Antibody design against restriction endonuclease subunit S from Lentibacillus

Target sequence: MLVAALFAYHNGTLLQRLTESEHGLPSMVYDRQMLDKDAGEYIRHSESPKMVMLDEASDAKRIYEGDIVMQLMTEKCAIVSPEHAGAILPYNFMHIEVDTDRINPFYFVYWWDWSPEALAQRHQMKQGSSSVQKITARQLQDLHITLPPLDKQQRMGKVNQNRKRIQYLRQKREALMDQYLAQQFFRRNMYDDNRKTTPATG

Starting antibody Fv, with VH and VL each numbered sequentially: VH: QVQLKESGPGLVAPSQSLSITCTVSGFSLTSYGVNWIRQPPGKGLEWLGMIYSGGDTDYNSALKSRLSITKDNSKSQVFLKMNSLQTDDTARYYCARDAGTDDTAWFFDYWGQGTLVTVSA VL: DIQMTQTTSSLSASLGDRVTISCRASHDVFKNLNWYQQKPDGTLKLLIYYTDELDSGVPSRFSGSGSGTDYSLTISNLEQEDVATYFCQQDDDLPLTFGGGTKLEIK

In silico complex, binder last:
Amino acid sequence: MLVAALFAYHNGTLLQRLTESEHGLPSMVYDRQMLDKDAGEYIRHSESPKMVMLDEASDAKRIYEGDIVMQLMTEKCAIVSPEHAGAILPYNFMHIEVDTDRINPFYFVYWWDWSPEALAQRHQMKQGSSSVQKITARQLQDLHITLPPLDKQQRMGKVNQNRKRIQYLRQKREALMDQYLAQQFFRRNMYDDNRKTTPATG
Amino acid sequence: QVQLKESGPGLVAPSQSLSITCTVSGFSLTSYGVNWIRQPPGKGLEWLGMIYSGGDTDYNSALKSRLSITKDNSKSQVFLKMNSLQTDDTARYYCARDAGTDDTAWFFDYWGQGTLVTVSA
Amino acid sequence: DIQMTQTTSSLSASLGDRVTISCRASHDVFKNLNWYQQKPDGTLKLLIYYTDELDSGVPSRFSGSGSGTDYSLTISNLEQEDVATYFCQQDDDLPLTFGGGTKLEIK
């Protein structure tokens, strides 16, 4: 059983400490909606990401494609997509760096979300006096994981990637179908309600 | 400009209840949590509890049975109530903003000036 | 509960000196360690968060370091305005706890 000493944990940037530059380059600020999208959710009423203008000298924490990120207050974990590469990571998110010679990142997220081993540990983390449970650095450092061989991890990681892609497509199809049906229903209902004495106008 | 200001009774008799109001400006209570910390004369700082931006609370377990923290977002006010006061509850009481936006960081980037509460017969 | 200890309760130094204030946690706090300055009038200010990150507007002569259970605050080139009491605080677990404070005076 491996100890979480193979993980490196990197805090995000405290956003109110950022110094913006009028002549800087725009950078996205990572948020819950971007995390949800990276976790495979389709967002029906997507908002544009918050942007900050930073010069090249800024030391703000950035995340890139393939990085594991976790929102500490919700325990939600995802792999950063190419769409969100270069985003600024807020302080209450954690970038989890794994030793890729030992741990496949997509396997880690699958293990975190679904494995009995991870779920039991997450349940224990919720015990205590707090009504709102933030995952602490101690809790992250105390994690233990049983690792299958890397080739098996890679296969399981690909299965989870495919499962999340299917989830996204199902949710998107459902949203488009709802829009189509609503459009057809209200267009027809408006005409049907007015049809008795009103000439057809097209 | 972020500001917090405590307003309390000054002098309270033993066994009575303490009520302190923290009035904030320059930020929204729907975006930031607020903490309460006290300092007995000549002593260190003790965290009492907090109210999160969403309205949930956490309390120092040693004091939890006597504490209640509430807020009114529209008035920009946070309220501390402490029951069954004793003389060792004499302290300067501070409110402080949690540094985390929409979440919590559990450290305090802006502090009020504090208000002295003396518990004496 | 995580107990925070500042073994030096009072410290005296000369203008221009380099001063180090120590803070020890009873358990590893994983760099979740912050520093506050309390002026003689009781006013409190955040100096450093997450071991070594300076808050906005804090002079660069302040720095933090440490890991595990052992942390320190360093003030280089000591100035008169640095007369204060310095508190460490852990944010790894509830309840949030402070060190006992180190009072700094200039002689």

All structures and binding effects here are predictions from computer-built interfaces, not measurements.

1. What does VL F30->K / VL Y49->N do to the starting design? F30 rests against the target's A137, R138 and Q141, while Y49 contacts L14, R17 and Y91 and hydrogen-bonds to R17. The pair is predicted to weaken binding greatly, and no reliable pose emerges. Losing aromatic surface and placing lysine near R138 are both plausible causes.

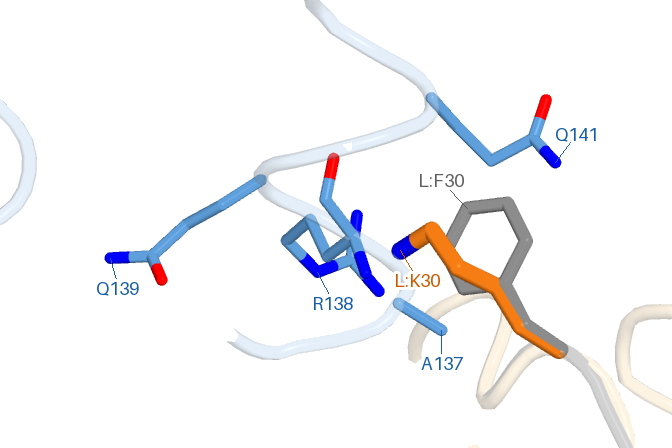
VL F30->K is overlaid on the earlier pose near A137, R138 and Q141, with the old side chain gray, the new one orange and target residues blue. The close-ups each come from a single predicted structure, whose polar contacts are dashed; some don't hold up in repeat predictions, and the text doesn't count them.

2. How does VH W106->T / VL D55->I fare? W106 lies against the target's K134, and D55 grazes R17. This design is predicted to bind far worse, with no dependable placement. Threonine probably cannot replace the broad tryptophan ring, and isoleucine removes a charge suited to R17.

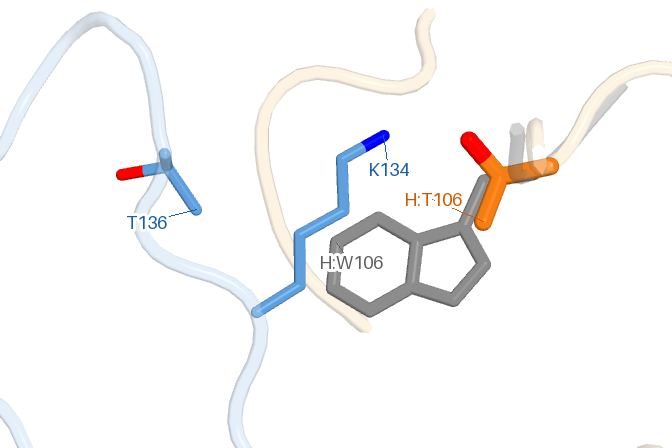
VH W106->T is overlaid on the earlier pose beside K134 and T136.

3. What about VH T57->A / VL D55->P? T57 hydrogen-bonds through its backbone to the target's S131, and D55 sits at the edge of R17. The modelled interaction gets much weaker, and the pose is uncertain. Alanine could keep a backbone bond, so suspicion leans toward proline, which removes the acid and constrains the loop.

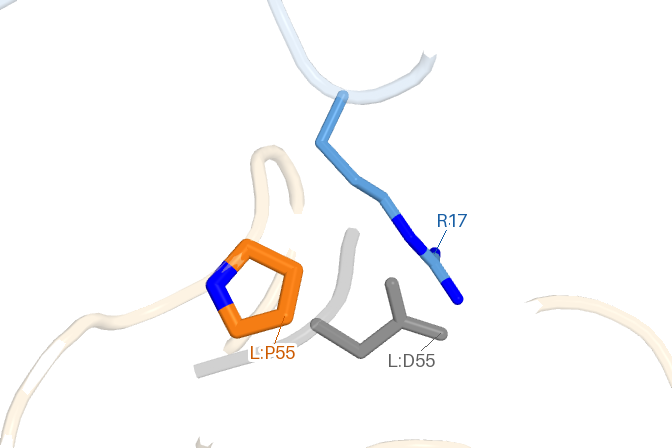
VL D55->P is shown with R17.

4. What follows from VH S53->T / VH T104->A? S53 has no lasting target contact, and T104 in CDR-H3 touches M73. The changes are expected to enhance affinity, and this design becomes the current lead. T53 stays off the target, while the A104 backbone hydrogen-bonds to N92 and K134. A better-seated loop may explain the gain, though neither change is tested alone.

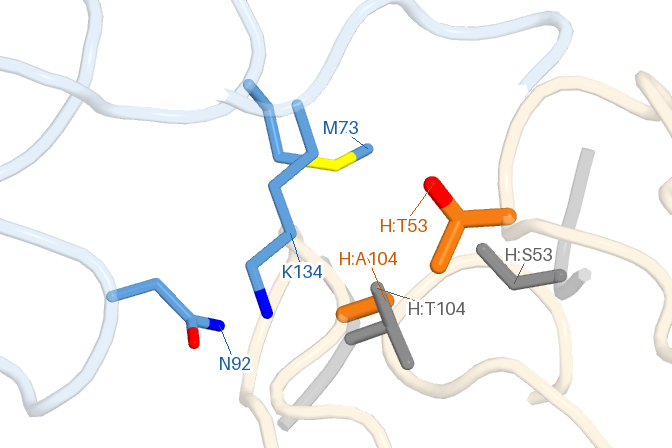
VH T104->A and VH S53->T are shown with M73, N92 and K134.

5. Where does VH Y52->R / VH D58->A take the current lead? Y52 touches the target's M73 and V132, and D58 hydrogen-bonds to S130 and S131. Predicted binding is about the same, so neither change is kept. R52 retains tyrosine's partners and A58 touches V132. New contacts elsewhere, including VH M50 with V132, may offset the lost serine bonds.

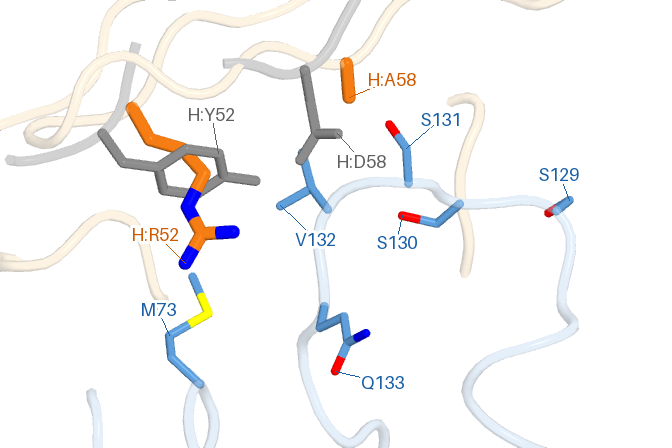
VH D58->A and VH Y52->R are shown with M73 and the S129 to Q133 loop.

6. What is the effect of VH G100->D / VL N32->Y? G100 only brushes the target's N92, as N32 does A137. The design is predicted to bind better and takes over as the current lead. D100 meets L14, while Y32 reaches N11 and A137 and hydrogen-bonds to N11. Both larger side chains probably fill underused space, outweighing a lost bond between VH D58 and S130.

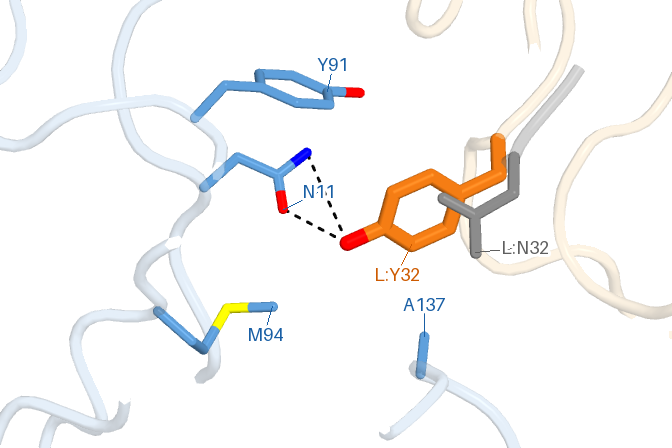
VL N32->Y is shown with N11, Y91, M94 and A137.

7. How does the current lead respond to VH A104->T / VL D55->E? A104 contacts the target's N92 and bonds through its backbone to K134, and D55 now forms a salt bridge with R17. The modelled interaction is essentially unchanged, and the lead stands. T104 keeps those contacts and adds M73, while E55 preserves the bridge. This suggests that alanine is not essential at VH 104 and that either acid suits VL 55.

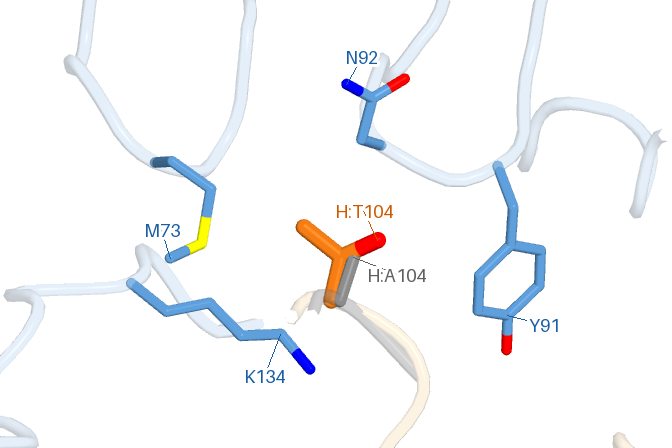
VH A104->T is shown with M73, Y91, N92 and K134.

8. What comes of VH D58->I / VH T101->N? D58 touches the target's S130 and hydrogen-bonds to S131, while T101 skims Q16. Expected affinity holds roughly steady, and the changes are not carried forward. I58 loses steady contact, and N101 remains marginal. As in design 5, the bonds made by D58 appear dispensable.

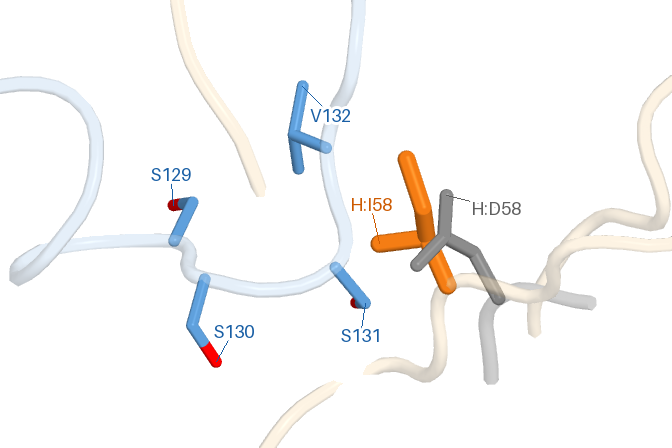
VH D58->I is shown with S129, S130, S131 and V132.

9. What happens with VH T101->I / VL Y49->V? T101 is at the fringe of the target's Q16, and the framework residue Y49 lies against L14. Binding is predicted to weaken sharply. I101 is still peripheral, but V49 no longer holds any target contact. Valine is probably too short to cover L14, although I101 may share the cost.

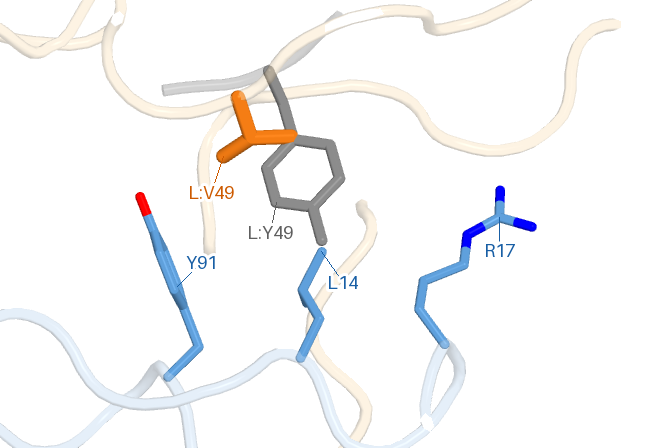
VL Y49->V is shown with L14, R17 and Y91.

10. What does VH D100->E / VH Y110->L bring? D100 contacts the target's L14, and Y110 just reaches R17. The pair is expected to reduce affinity. E100 keeps L14 and adds a hydrogen bond to the Y91 backbone, while L110 falls out of contact. These contacts do not readily explain the decline.

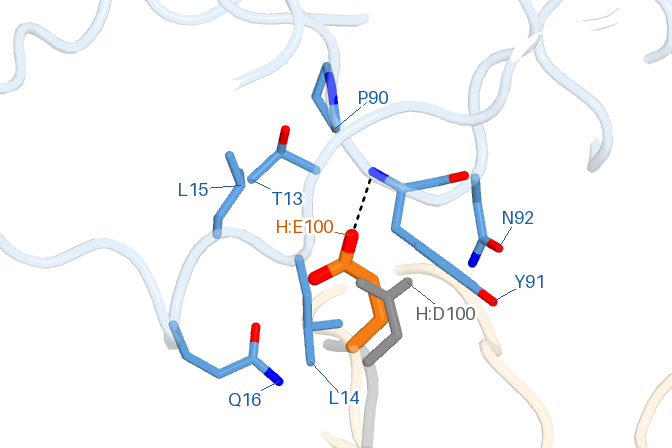
VH D100->E is shown with T13 to Q16 and P90 to N92.

11. How does VH D56->S / VH D103->N / VH D109->M compare? D56 touches the target's V132, D103 grazes M73, and D109 forms a salt bridge with R17. The modelled interaction becomes far weaker, with no trustworthy pose. Losing the R17 bridge is a likely contributor, but several acids disappear together.

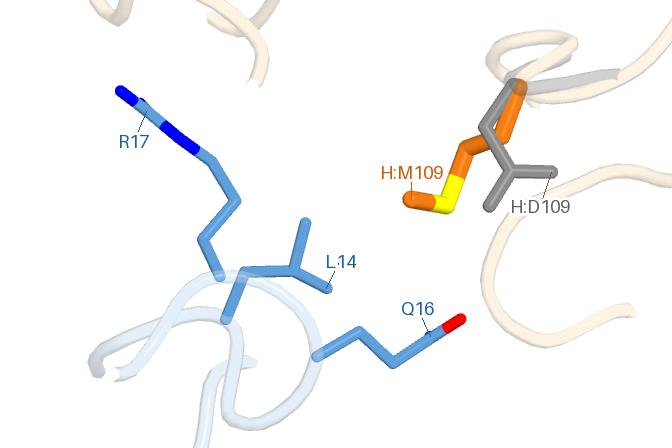
VH D109->M is shown with L14, Q16 and R17.

12. What about VH Y32->M / VL Y32->F? The VH tyrosine brushes the target's Q16, while the VL tyrosine covers N11 and A137 and hydrogen-bonds to N11. The design is predicted to bind much worse. M32 stays marginal, and F32 keeps the ring contacts but cannot make the hydrogen bond. VL D92 also loses its bond to the R138 backbone. The VL hydroxyl probably matters, though the VH change cannot be excluded.

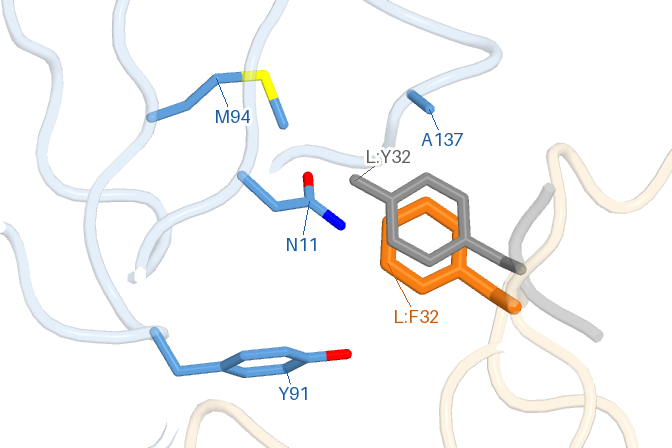
VL Y32->F is shown with N11, Y91, M94 and A137.

13. What results from VH W106->T / VL F30->H? W106 spans the target's S130, K134 and T136, and F30 lies along A137, R138 and Q141. A large drop in affinity is expected. T106 makes no lasting contact, H30 loses A137, and VL D92 loses its salt bridge and hydrogen bond to R138. Together with designs 1 and 2, this suggests that bulky hydrophobic rings support this side of the interface.

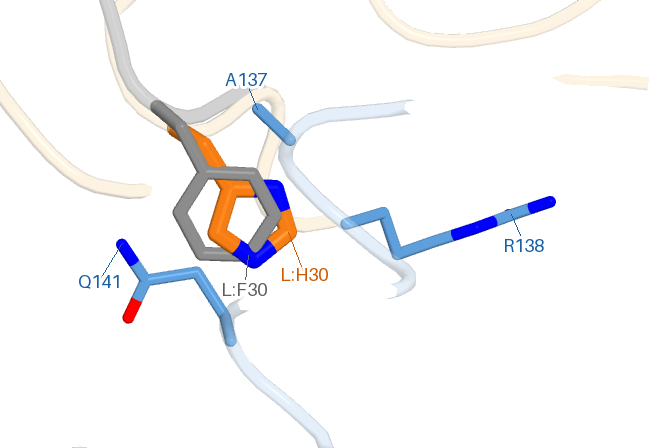
VL F30->H is shown with A137, R138 and Q141.

14. How does VH Y52->T / VH T101->S / VH D102->N perform? Y52 rests on the target's V132, T101 skims Q16, and D102 hydrogen-bonds to N92. The combination is predicted to strengthen binding and becomes the current lead. T52 still touches V132, S101 leaves the target, and N102 contacts N92 without the hydrogen bond. VH M50 and D58 now meet V132, and D58 regains its bond to S130. The smaller residue at 52 may let these neighbours close in, but the credit cannot be divided.

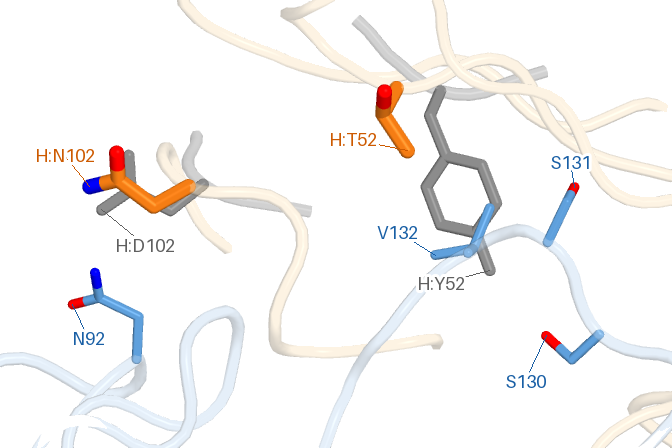
VH Y52->T and VH D102->N are shown with N92, S130, S131 and V132.

15. What does VH D100->T / VL Y49->V do to this lead? D100 now only lightly touches the target's L14, Y91 and N92, while Y49 still covers L14. The modelled interaction gets much weaker, and no convincing pose is found. The valine shared with design 9 points to the loss of Y49, though T100 may contribute.

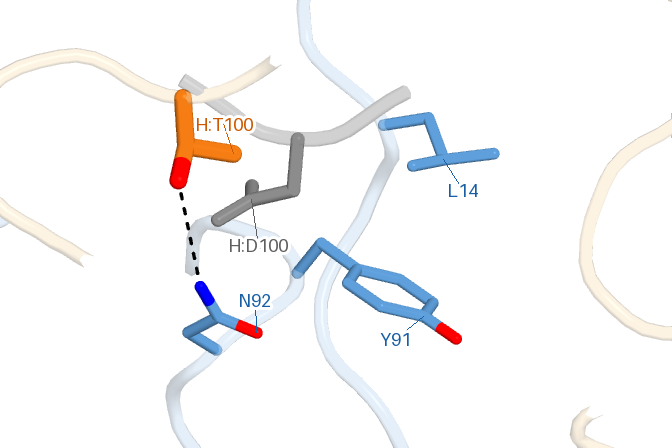
VH D100->T is shown with L14, Y91 and N92.

16. What is the effect of VH D56->T / VH A99->P / VH D100->E? D56 contacts the target's V132, A99 contacts L14, and D100 grazes L14, Y91 and N92. The design is predicted to bind worse. T56 adds S131, P99 keeps L14 and E100 meets N92, but VH T57 loses its backbone bond to S131. That loss may matter, and the echo of design 10 suggests glutamate fits poorly at 100.

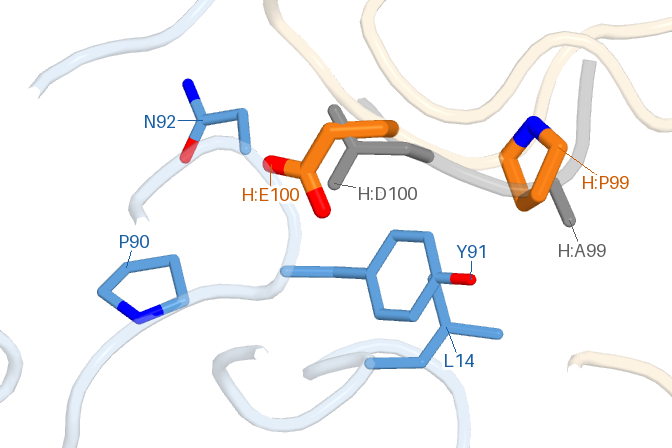
VH D100->E and VH A99->P are shown with L14, P90, Y91 and N92.

Design 14 is the best overall and is predicted to bind far better than the start, with a confidently modelled interface. It carries VH Y52->T / S53->T / G100->D / T101->S / D102->N / T104->A and VL N32->Y.

Final sequence: VH: QVQLKESGPGLVAPSQSLSITCTVSGFSLTSYGVNWIRQPPGKGLEWLGMITTGGDTDYNSALKSRLSITKDNSKSQVFLKMNSLQTDDTARYYCARDADSNDAAWFFDYWGQGTLVTVSA VL: DIQMTQTTSSLSASLGDRVTISCRASHDVFKYLNWYQQKPDGTLKLLIYYTDELDSGVPSRFSGSGSGTDYSLTISNLEQEDVATYFCQQDDDLPLTFGGGTKLEIK

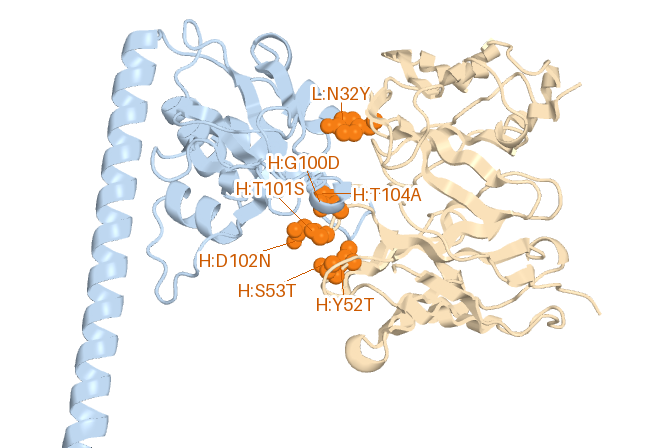
The final complex shows the target in pale blue and the binder in pale orange, with side chains that differ from the start as orange spheres.

For this target, the predictions favor aromatic side chains at the main contact patches: VL Y49 on L14, VH W106 on K134 and T136, VL F30 on R138 and Q141, and VL Y32 on A137 with its hydroxyl bonded to N11. VH F107 also covers L14 and Y91, but is never varied. The target's arginines appear to want acids, with VH D109 and VL D55 (or glutamate) at R17 and the unvaried VL D92 at R138.

The predictions also favor aspartate at VH 100 and preserved backbone bonds from VH 57 to S131 and VH 104 to K134. VH 52 and 58 tolerate varied side chains, and VH 104 accepts alanine or threonine. They argue against shrinking the contact aromatics or making them more polar, removing the VL Y32 hydroxyl, neutralizing the acids near R17, and lengthening VH D100. Because every design combines changes, each single-position preference remains an inference.